Engineer: What surface of the target does the binder cover, and what are the sequences?

Analyst: It starts over a largely hydrophobic patch around the first strand of a gammaproteobacterial carbohydrate kinase PfkB domain-containing protein. All structures and outcomes here are computed predictions, not measurements.

Target: MAKILTLTMNPALDLTLQLGQLELGQVNRSNAMLTHAAGKGLNVAQVLAFLGHELTVAGFLGIDNQQAFEALFERRQFVDEFVRVPGETRSNIKMAESSGRITDLNGPGP

Starting minibinder, our first baseline: RRDDRIDYVFVAAADDDTREEVLRKVEQILRSIRRDFRNIEILDGYRSYDREADGYVYTFRARLR

Predicted structure:
């Protein structure tokens, strides 16, 4: 069984806000918010863990908003070797309307 | 999986970094985790734009020797 090490240098938090209809320029109220730890290396790690590999995950992670990543690591039993840096990992916002329309607002990179 | 000679997969954000700069950062992280290898043999590598990251990502398939 191969030993796999993934490095995610630029992870992100995907924040999906579920709405009825987006009203620009107005206060909008979301019905639900979903937060997902994201990053291509983490996606690869999850697939490989499903296939039975032991995963060590590493990279750079902002310490101020790391909880979703830590939850993922515990849930998937990843060995966590991420280097913590000051500040936040970037966030991407997805606004999902009941019609099925999705609007993406991507945050700045690190 | 039966013919898989790749021991490691590295996925690294590239922003404006050169390929060489990215590999140096990858090696730095690996040496903080492991101390029992002499070099990284890069078997394959490519760069792609990742819309979720809003930036370029390098993917390397490698073996530690």
């Amino acid at each position: 069984m191969a030993k796999i090490l993934t490095l995610t240098m630029n992870p992100a938090l995907d924040l999906t806000l579920q709405l009825g209809q987006l009203e620009l320029g107005q206060v909008n109220r979301s019905n639900a918010m979903l937060t997902h730890a994201a990053g291509k290396g983490l996606n690869v790690a999850q697939v490989l863990a499903f296939l039975g590999h032991e995963l060590t995950v590493a990279g750079f992670l902002g310490i101020d908003n790391q909880q979703a990543f830590e939850a993922l690591f515990e849930r998937r039993q990843f060995v966590d070797e991420f280097v913590r840096v000051p500040g936040e990992t970037r966030s991407n916002i997805k606004m999902a309307e009941s019609s099925g329309r999705i609007t993406d607002l991507n945050g700045p990179g690190p | 999986r039966r013919d898989d000679r790749i021991d490691y997969v590295f996925v690294a954000a590239a922003d404006d970094d050169t390929r060489e700069e990215v590999l140096r950062k990858v090696e730095q992280i690996l040496r903080s985790i492991r101390r029992d290898f002499r070099n990284i043999e890069i078997l394959d590598g490519y760069r792609s734009y990742d819309r979720e990251a809003d930036g370029y990502v390098y993917t390397f398939r490698a073996r530690l020797r």

Engineer: The first step is F10→S/D54→H. Binder F10 rests on target L5, and D54 has no steady contact. What happens?

Analyst: It is a poorer predicted binder, and the model cannot place it reliably. Losing a hydrophobic ring from the binder's first strand may be responsible, though neither mutation is isolated.

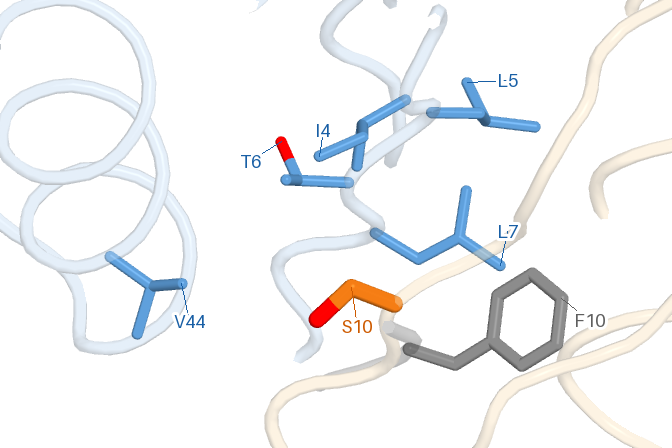
F10→S near target L5 and L7, with the old side chain gray, the new one orange and target residues blue. In every panel, a dashed line is a polar contact in that particular model; the text goes by what most predictions agree on, which may be fewer bonds.

Engineer: What about I6→F/A12→F? Binder I6 has no regular partner, and A12 grazes target L7 and M9.

Analyst: That is a predicted gain and becomes the baseline. The pose shifts: F6 meets target K3, I4, L5 and T56, while F12 lies against T6, K40, G41 and V44 and forms backbone hydrogen bonds with L7 and M9. The rings plausibly anchor both ends of a strand pairing.

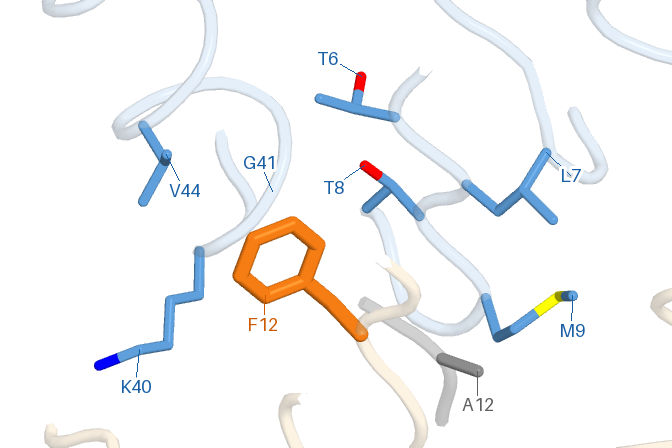
A12→F among target T6, K40, G41 and V44.

Engineer: And I33→M, where the helix isoleucine touches target E81?

Analyst: Predicted affinity rises, so the mutation stays. M33 keeps E81 and adds target L5, probably because its longer, unbranched chain reaches farther.

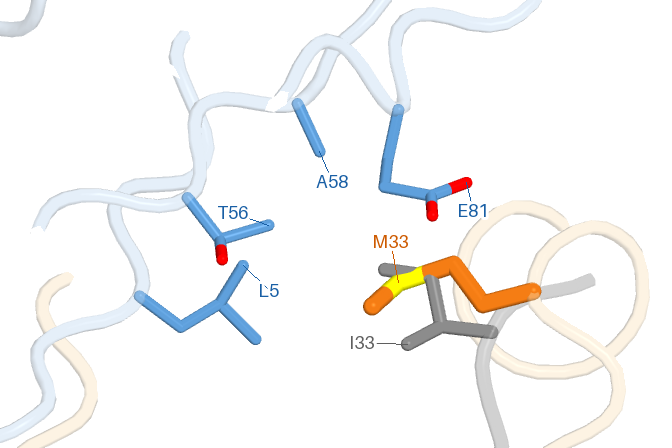
I33→M near target L5 and E81.

Engineer: Next is V11→A/A53→K. Binder V11 contacts target L7, and A53 brushes R90 and N106.

Analyst: The model makes this less likely to bind. A11 still touches L7, but K53 puts positive charge beside target R90, and binder F12 loses target T6. Repulsion and thinner packing could both contribute.

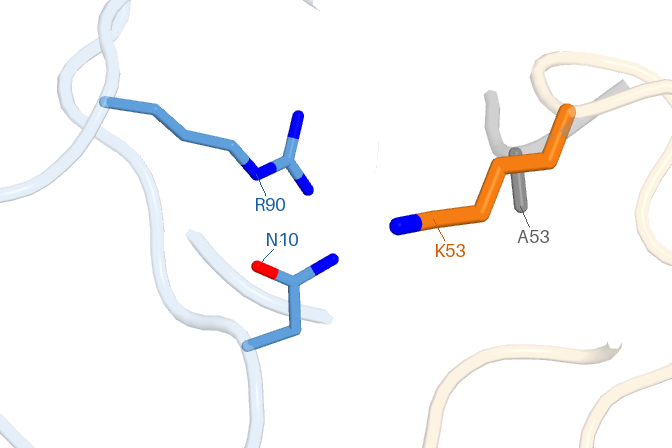
A53→K near target N10 and R90, with the old binder laid onto the new pose.

Engineer: How about D7→V/F12→Q? Binder D7 touches target A2 and hydrogen-bonds to the K3 backbone, while F12 sits against T6, K40, G41 and V44.

Analyst: A large predicted loss follows, with no dependable placement. Removing both a hydrogen-bonding side chain and a ring may loosen the strand at either end.

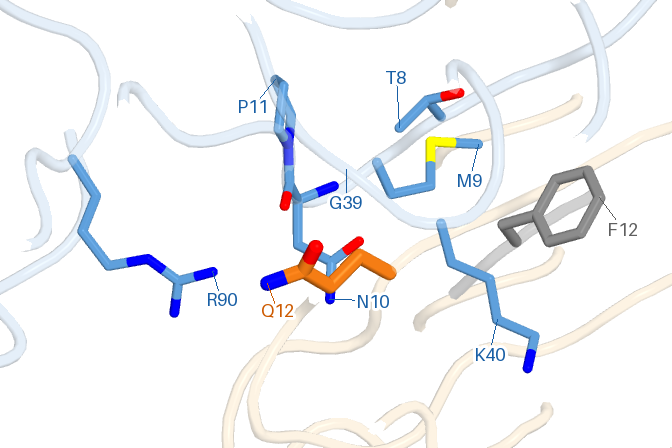
F12→Q near target M9 and K40, with the variant laid onto the earlier design's pose.

Engineer: And D7→T/F12→Y, replacing those same residues?

Analyst: Predicted affinity falls. T7 keeps its backbone pairing with target K3 but lacks the aspartate's side-chain bond, and Y12 misses target T6. Binder Y8 also loses its backbone bond to K3. Even modest changes seem to disturb this strand.

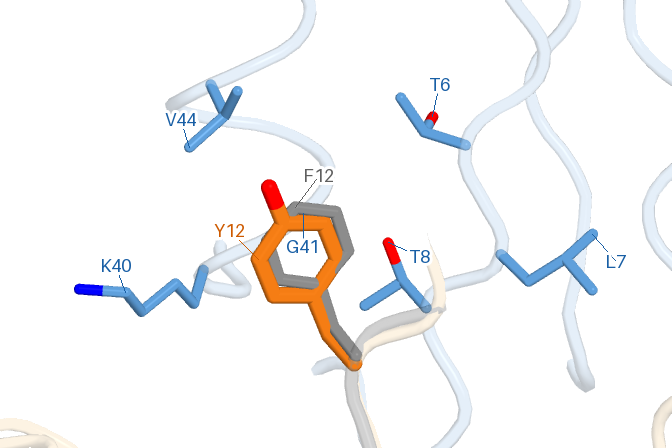
F12→Y beside target T6, K40, G41 and V44.

Engineer: What does A53→E do? That alanine only skims target R90 and N106.

Analyst: It is predicted to be harmless, with no advantage, so the baseline stands. E53 forms a salt bridge with R90, whose benefit may be offset by the cost of shedding water.

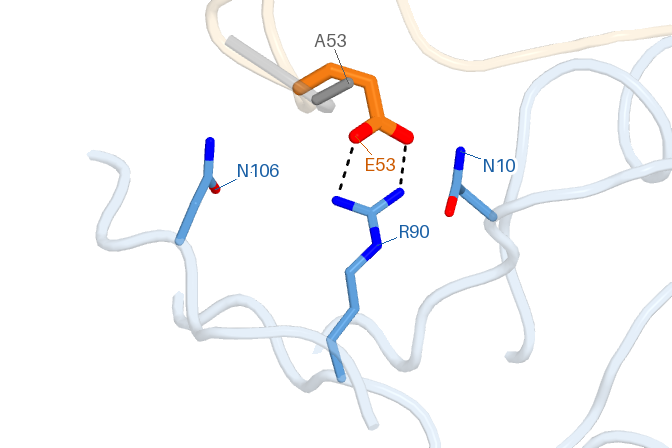
A53→E near target R90 and N106.

Engineer: Then F10→Y/Q28→R. Binder F10 now touches target I4 and pairs with the L5 and L7 backbone, and Q28 leans on F60.

Analyst: Predicted binding is about the same, and neither is adopted. Both retain those contacts, suggesting room for a hydroxyl at 10 and a longer chain at 28.

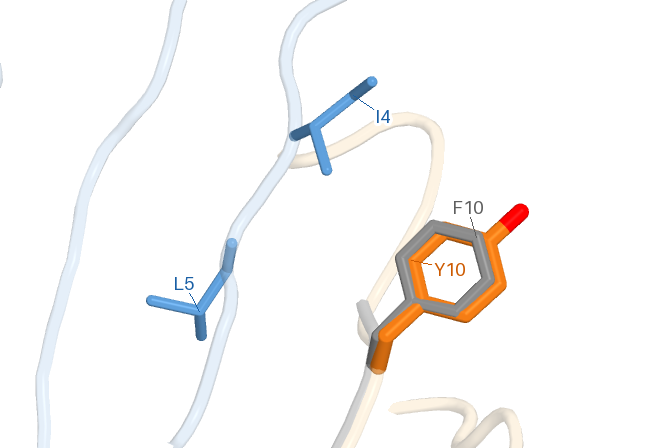
F10→Y beside target I4 and L5.

Engineer: And L30→Y, where the leucine just reaches target L5?

Analyst: This is predicted to be harmful. Y30 contacts L5 more fully, so the contacts don't explain it; perhaps the ring crowds the binder's own core.

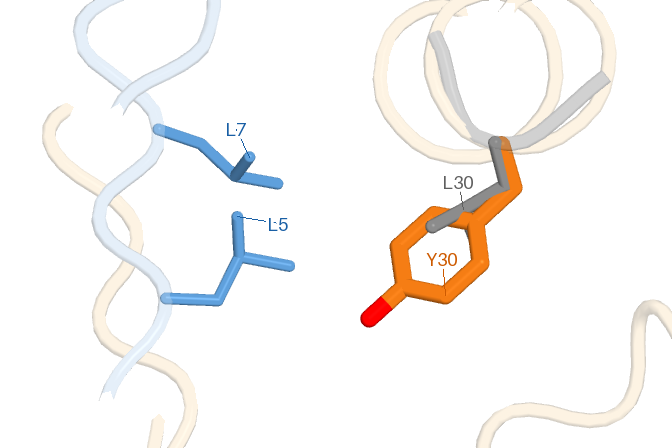
L30→Y near target L5 and L7.

Engineer: Now V22→T/E52→N. Binder V22 grazes target M9. E52 sits near target D14, and its backbone bonds to N92.

Analyst: The pair gives a better predicted binder and is carried forward. T22 still only grazes M9, while N52 hydrogen-bonds to target D14 and K94 and touches N92. Binder A14 gains target M9, and binder D15 a salt bridge with R90. Relief of acid–acid repulsion is a likely reason, though not isolated.

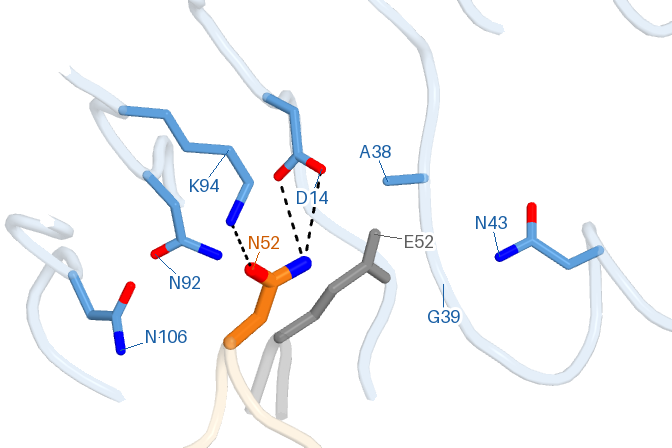
E52→N among target D14, N92 and K94.

Engineer: What of A14→G/V26→A? Binder A14 touches target M9, and V26 touches L7 and M9.

Analyst: Predicted affinity holds level, and the baseline stays. Both smaller residues make only faint contact, so their bulk appears dispensable here.

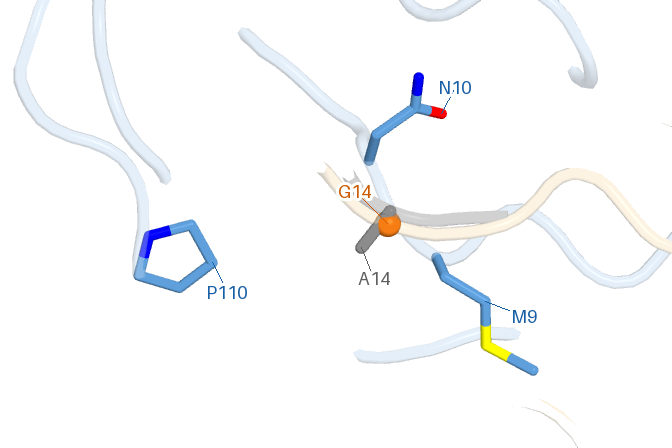
A14→G near target M9 and N10.

Engineer: And F10→Y/I29→M? Binder F10 lies along target I4, L5 and L7, and I29 against M9, G59 and F60.

Analyst: The model sees little difference, so neither is kept. Y10 preserves the pairing, and M29 trades target M9 for L7 and A58. Binder R35 gains a salt bridge with target E81 as binder K25 leaves M9 and F60, so the changes may cancel.

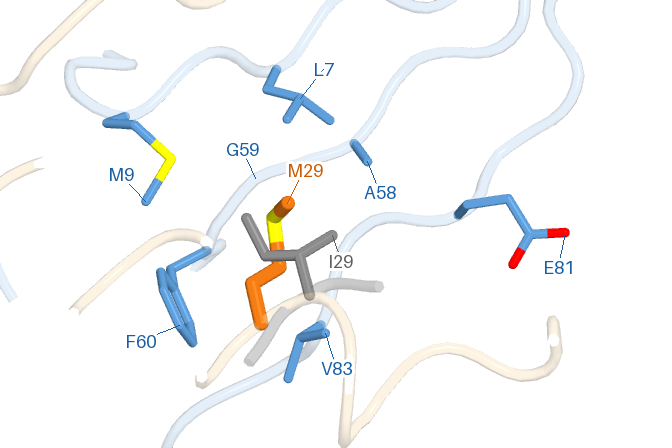
I29→M among target L7, A58, G59 and F60.

Engineer: Next, Y8→L/K25→Q/S48→D/V57→I. Binder Y8 touches target A2 and I4 and pairs with K3 and L5. K25 meets M9 and F60, S48 hydrogen-bonds to K40, and V57 has no steady contact.

Analyst: It is far less likely to bind, by the model, which finds no trustworthy pose. Losing the Y8 ring from the paired strand is one possible cause among these mutations.

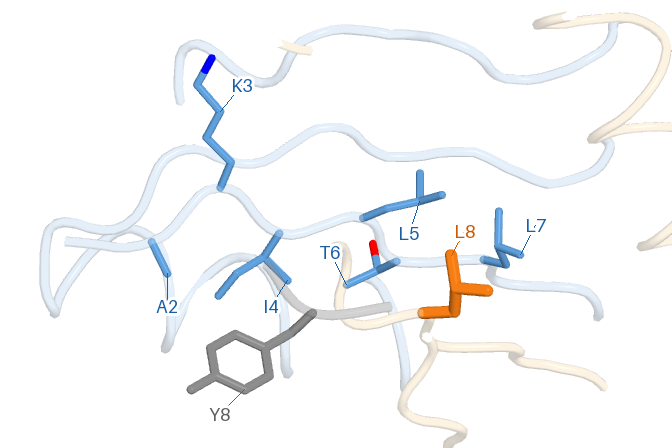
Y8→L near target A2, K3, I4 and L5, with the variant laid onto the earlier design's pose.

Engineer: How about I29→P/S48→D/A53→E/G55→R? Binder I29 touches target M9, G59 and F60, S48 bonds to K40, A53 brushes R90 and N106, and G55 has no regular partner.

Analyst: Together they are predicted to be helpful and become the baseline. P29 contacts target L7, G59 and F60, and binder L30 gains L7. D48 and E53 form salt bridges with target K40 and R90, while R55 makes no lasting contact. A reseated helix and matched charges may both help, although A53→E alone was neutral earlier.

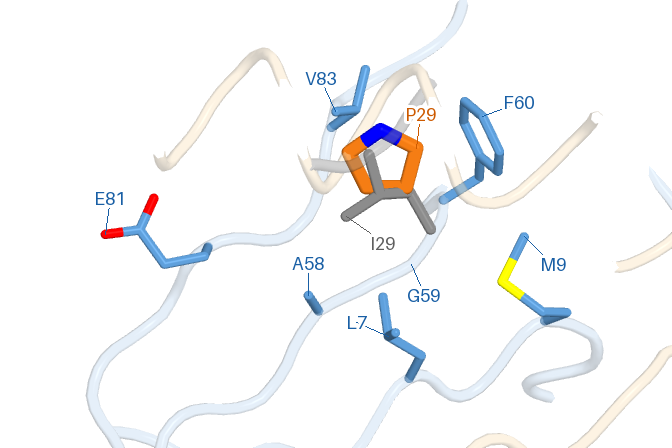
I29→P near target L7, G59 and F60.

Engineer: Then F10→Y/A14→P/P29→I/M33→I. Binder F10 pairs with target L5 and L7, A14 now touches N10, P29 meets L7, G59 and F60, and M33 meets L5 and E81.

Analyst: The result is a predicted loss. Y10 and P14 keep their partners, and I29 adds target M9 and V83, but I33 loses L5. That lost reach may contribute.

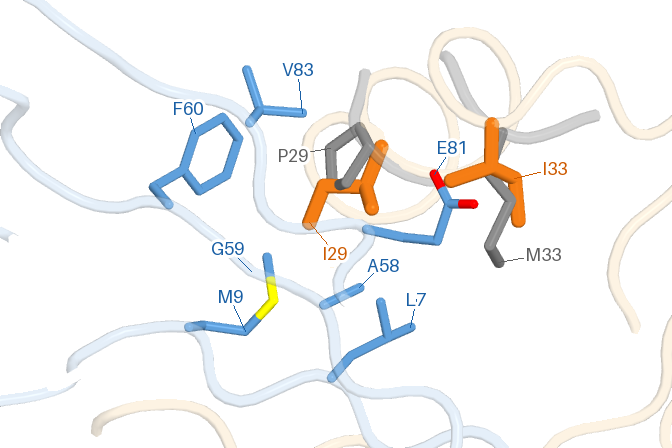
P29→I/M33→I near target L7, F60 and E81.

Engineer: And only P29→I/M33→I, from the same contacts with target L7, G59, F60, L5 and E81?

Analyst: Predicted affinity falls sharply. I29 adds target M9 and I33 retains L5, so lost packing cannot explain it. The helix may sit less well, and binder E53 now approaches the like-charged target D14.

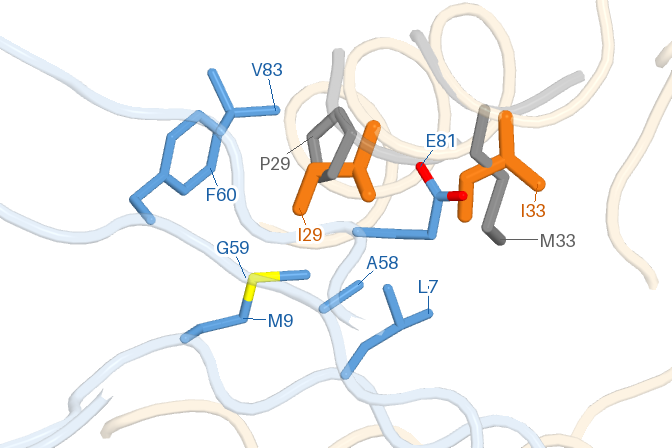
P29→I/M33→I beside target L7, M9, F60 and E81.

Engineer: What about A14→P alone, where the alanine touches target N10?

Analyst: It is a much poorer predicted binder, although P14 still touches N10. Proline may restrict the loop leaving the paired strand. Since the larger combination containing it loses less, these effects don't simply add.

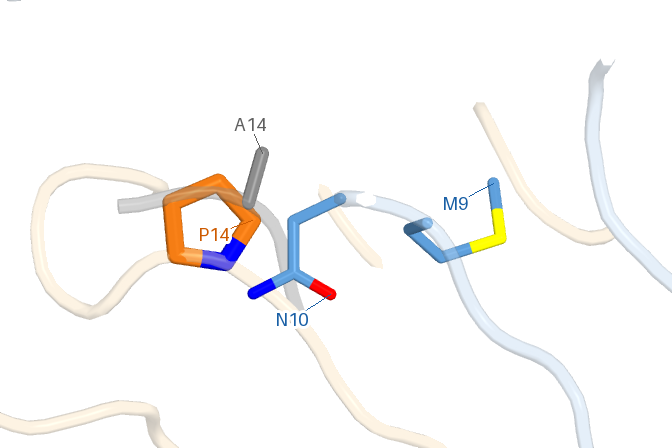
A14→P beside target M9 and N10.

Engineer: And D3→K/F12→Q/Q28→R/P29→V? Binder D3 has no steady partner, F12 contacts target T6, K40, G41 and V44, Q28 touches F60, and P29 meets L7, G59 and F60.

Analyst: This is predicted to be harmful. K3 stays free, and R28 and V29 keep their partners. Q12 hydrogen-bonds to the backbone of target K40 and G41 but gives up T6 and V44, and binder L30 loses L7. Polar bonds seem a poor substitute for the ring, though that mutation isn't isolated.

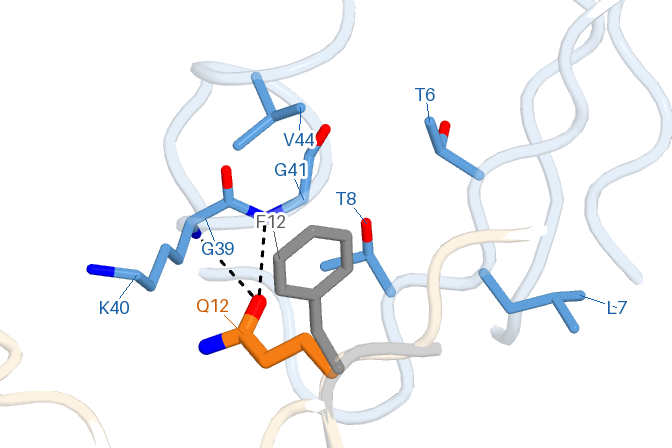
F12→Q near target T6, K40, G41 and V44.

Engineer: Which design comes out best?

Analyst: The one carrying I6→F/A12→F/V22→T/I29→P/I33→M/S48→D/E52→N/A53→E/G55→R. It is a far better predicted binder than the start, with a confidently modelled interface.

Final sequence: RRDDRFDYVFVFAADDDTREETLRKVEQPLRSMRRDFRNIEILDGYRDYDRNEDRYVYTFRARLR

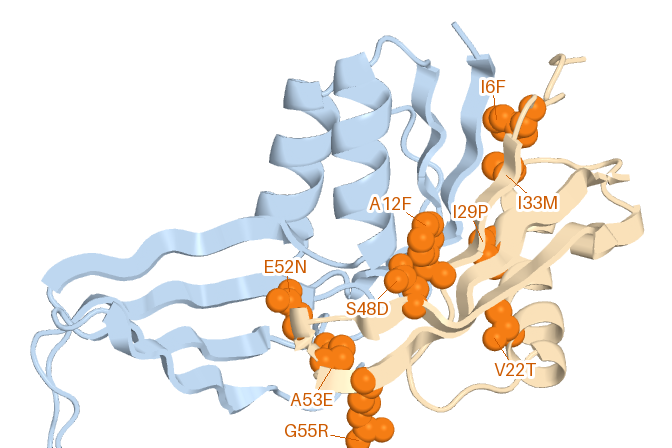
The whole final complex, with the target pale blue, the binder pale orange and side chains that differ from the start as orange spheres.

Engineer: So what does this target want from a binder?

Analyst: The predictions favor a strand paired along target K3 to M9, with aromatic binder residues at 6, 8, 10 and 12 and D7 bonding to the target backbone. Tyrosine is tolerated at 10, while phenylalanine looks best at 12, against target G41 and V44. On the binder's helix, they favor methionine at 33 reaching target L5, leucine at 30 and, in the final setting, proline at 29.

Around the edge, they favor neutral asparagine at binder 52 beside target D14, with acids at 48 and 53 facing target K40 and R90. They disfavor tyrosine at binder 30 and proline at 14. On weaker evidence, from combined mutations, they also disfavor lysine at 53 and removing the strand's aromatic rings.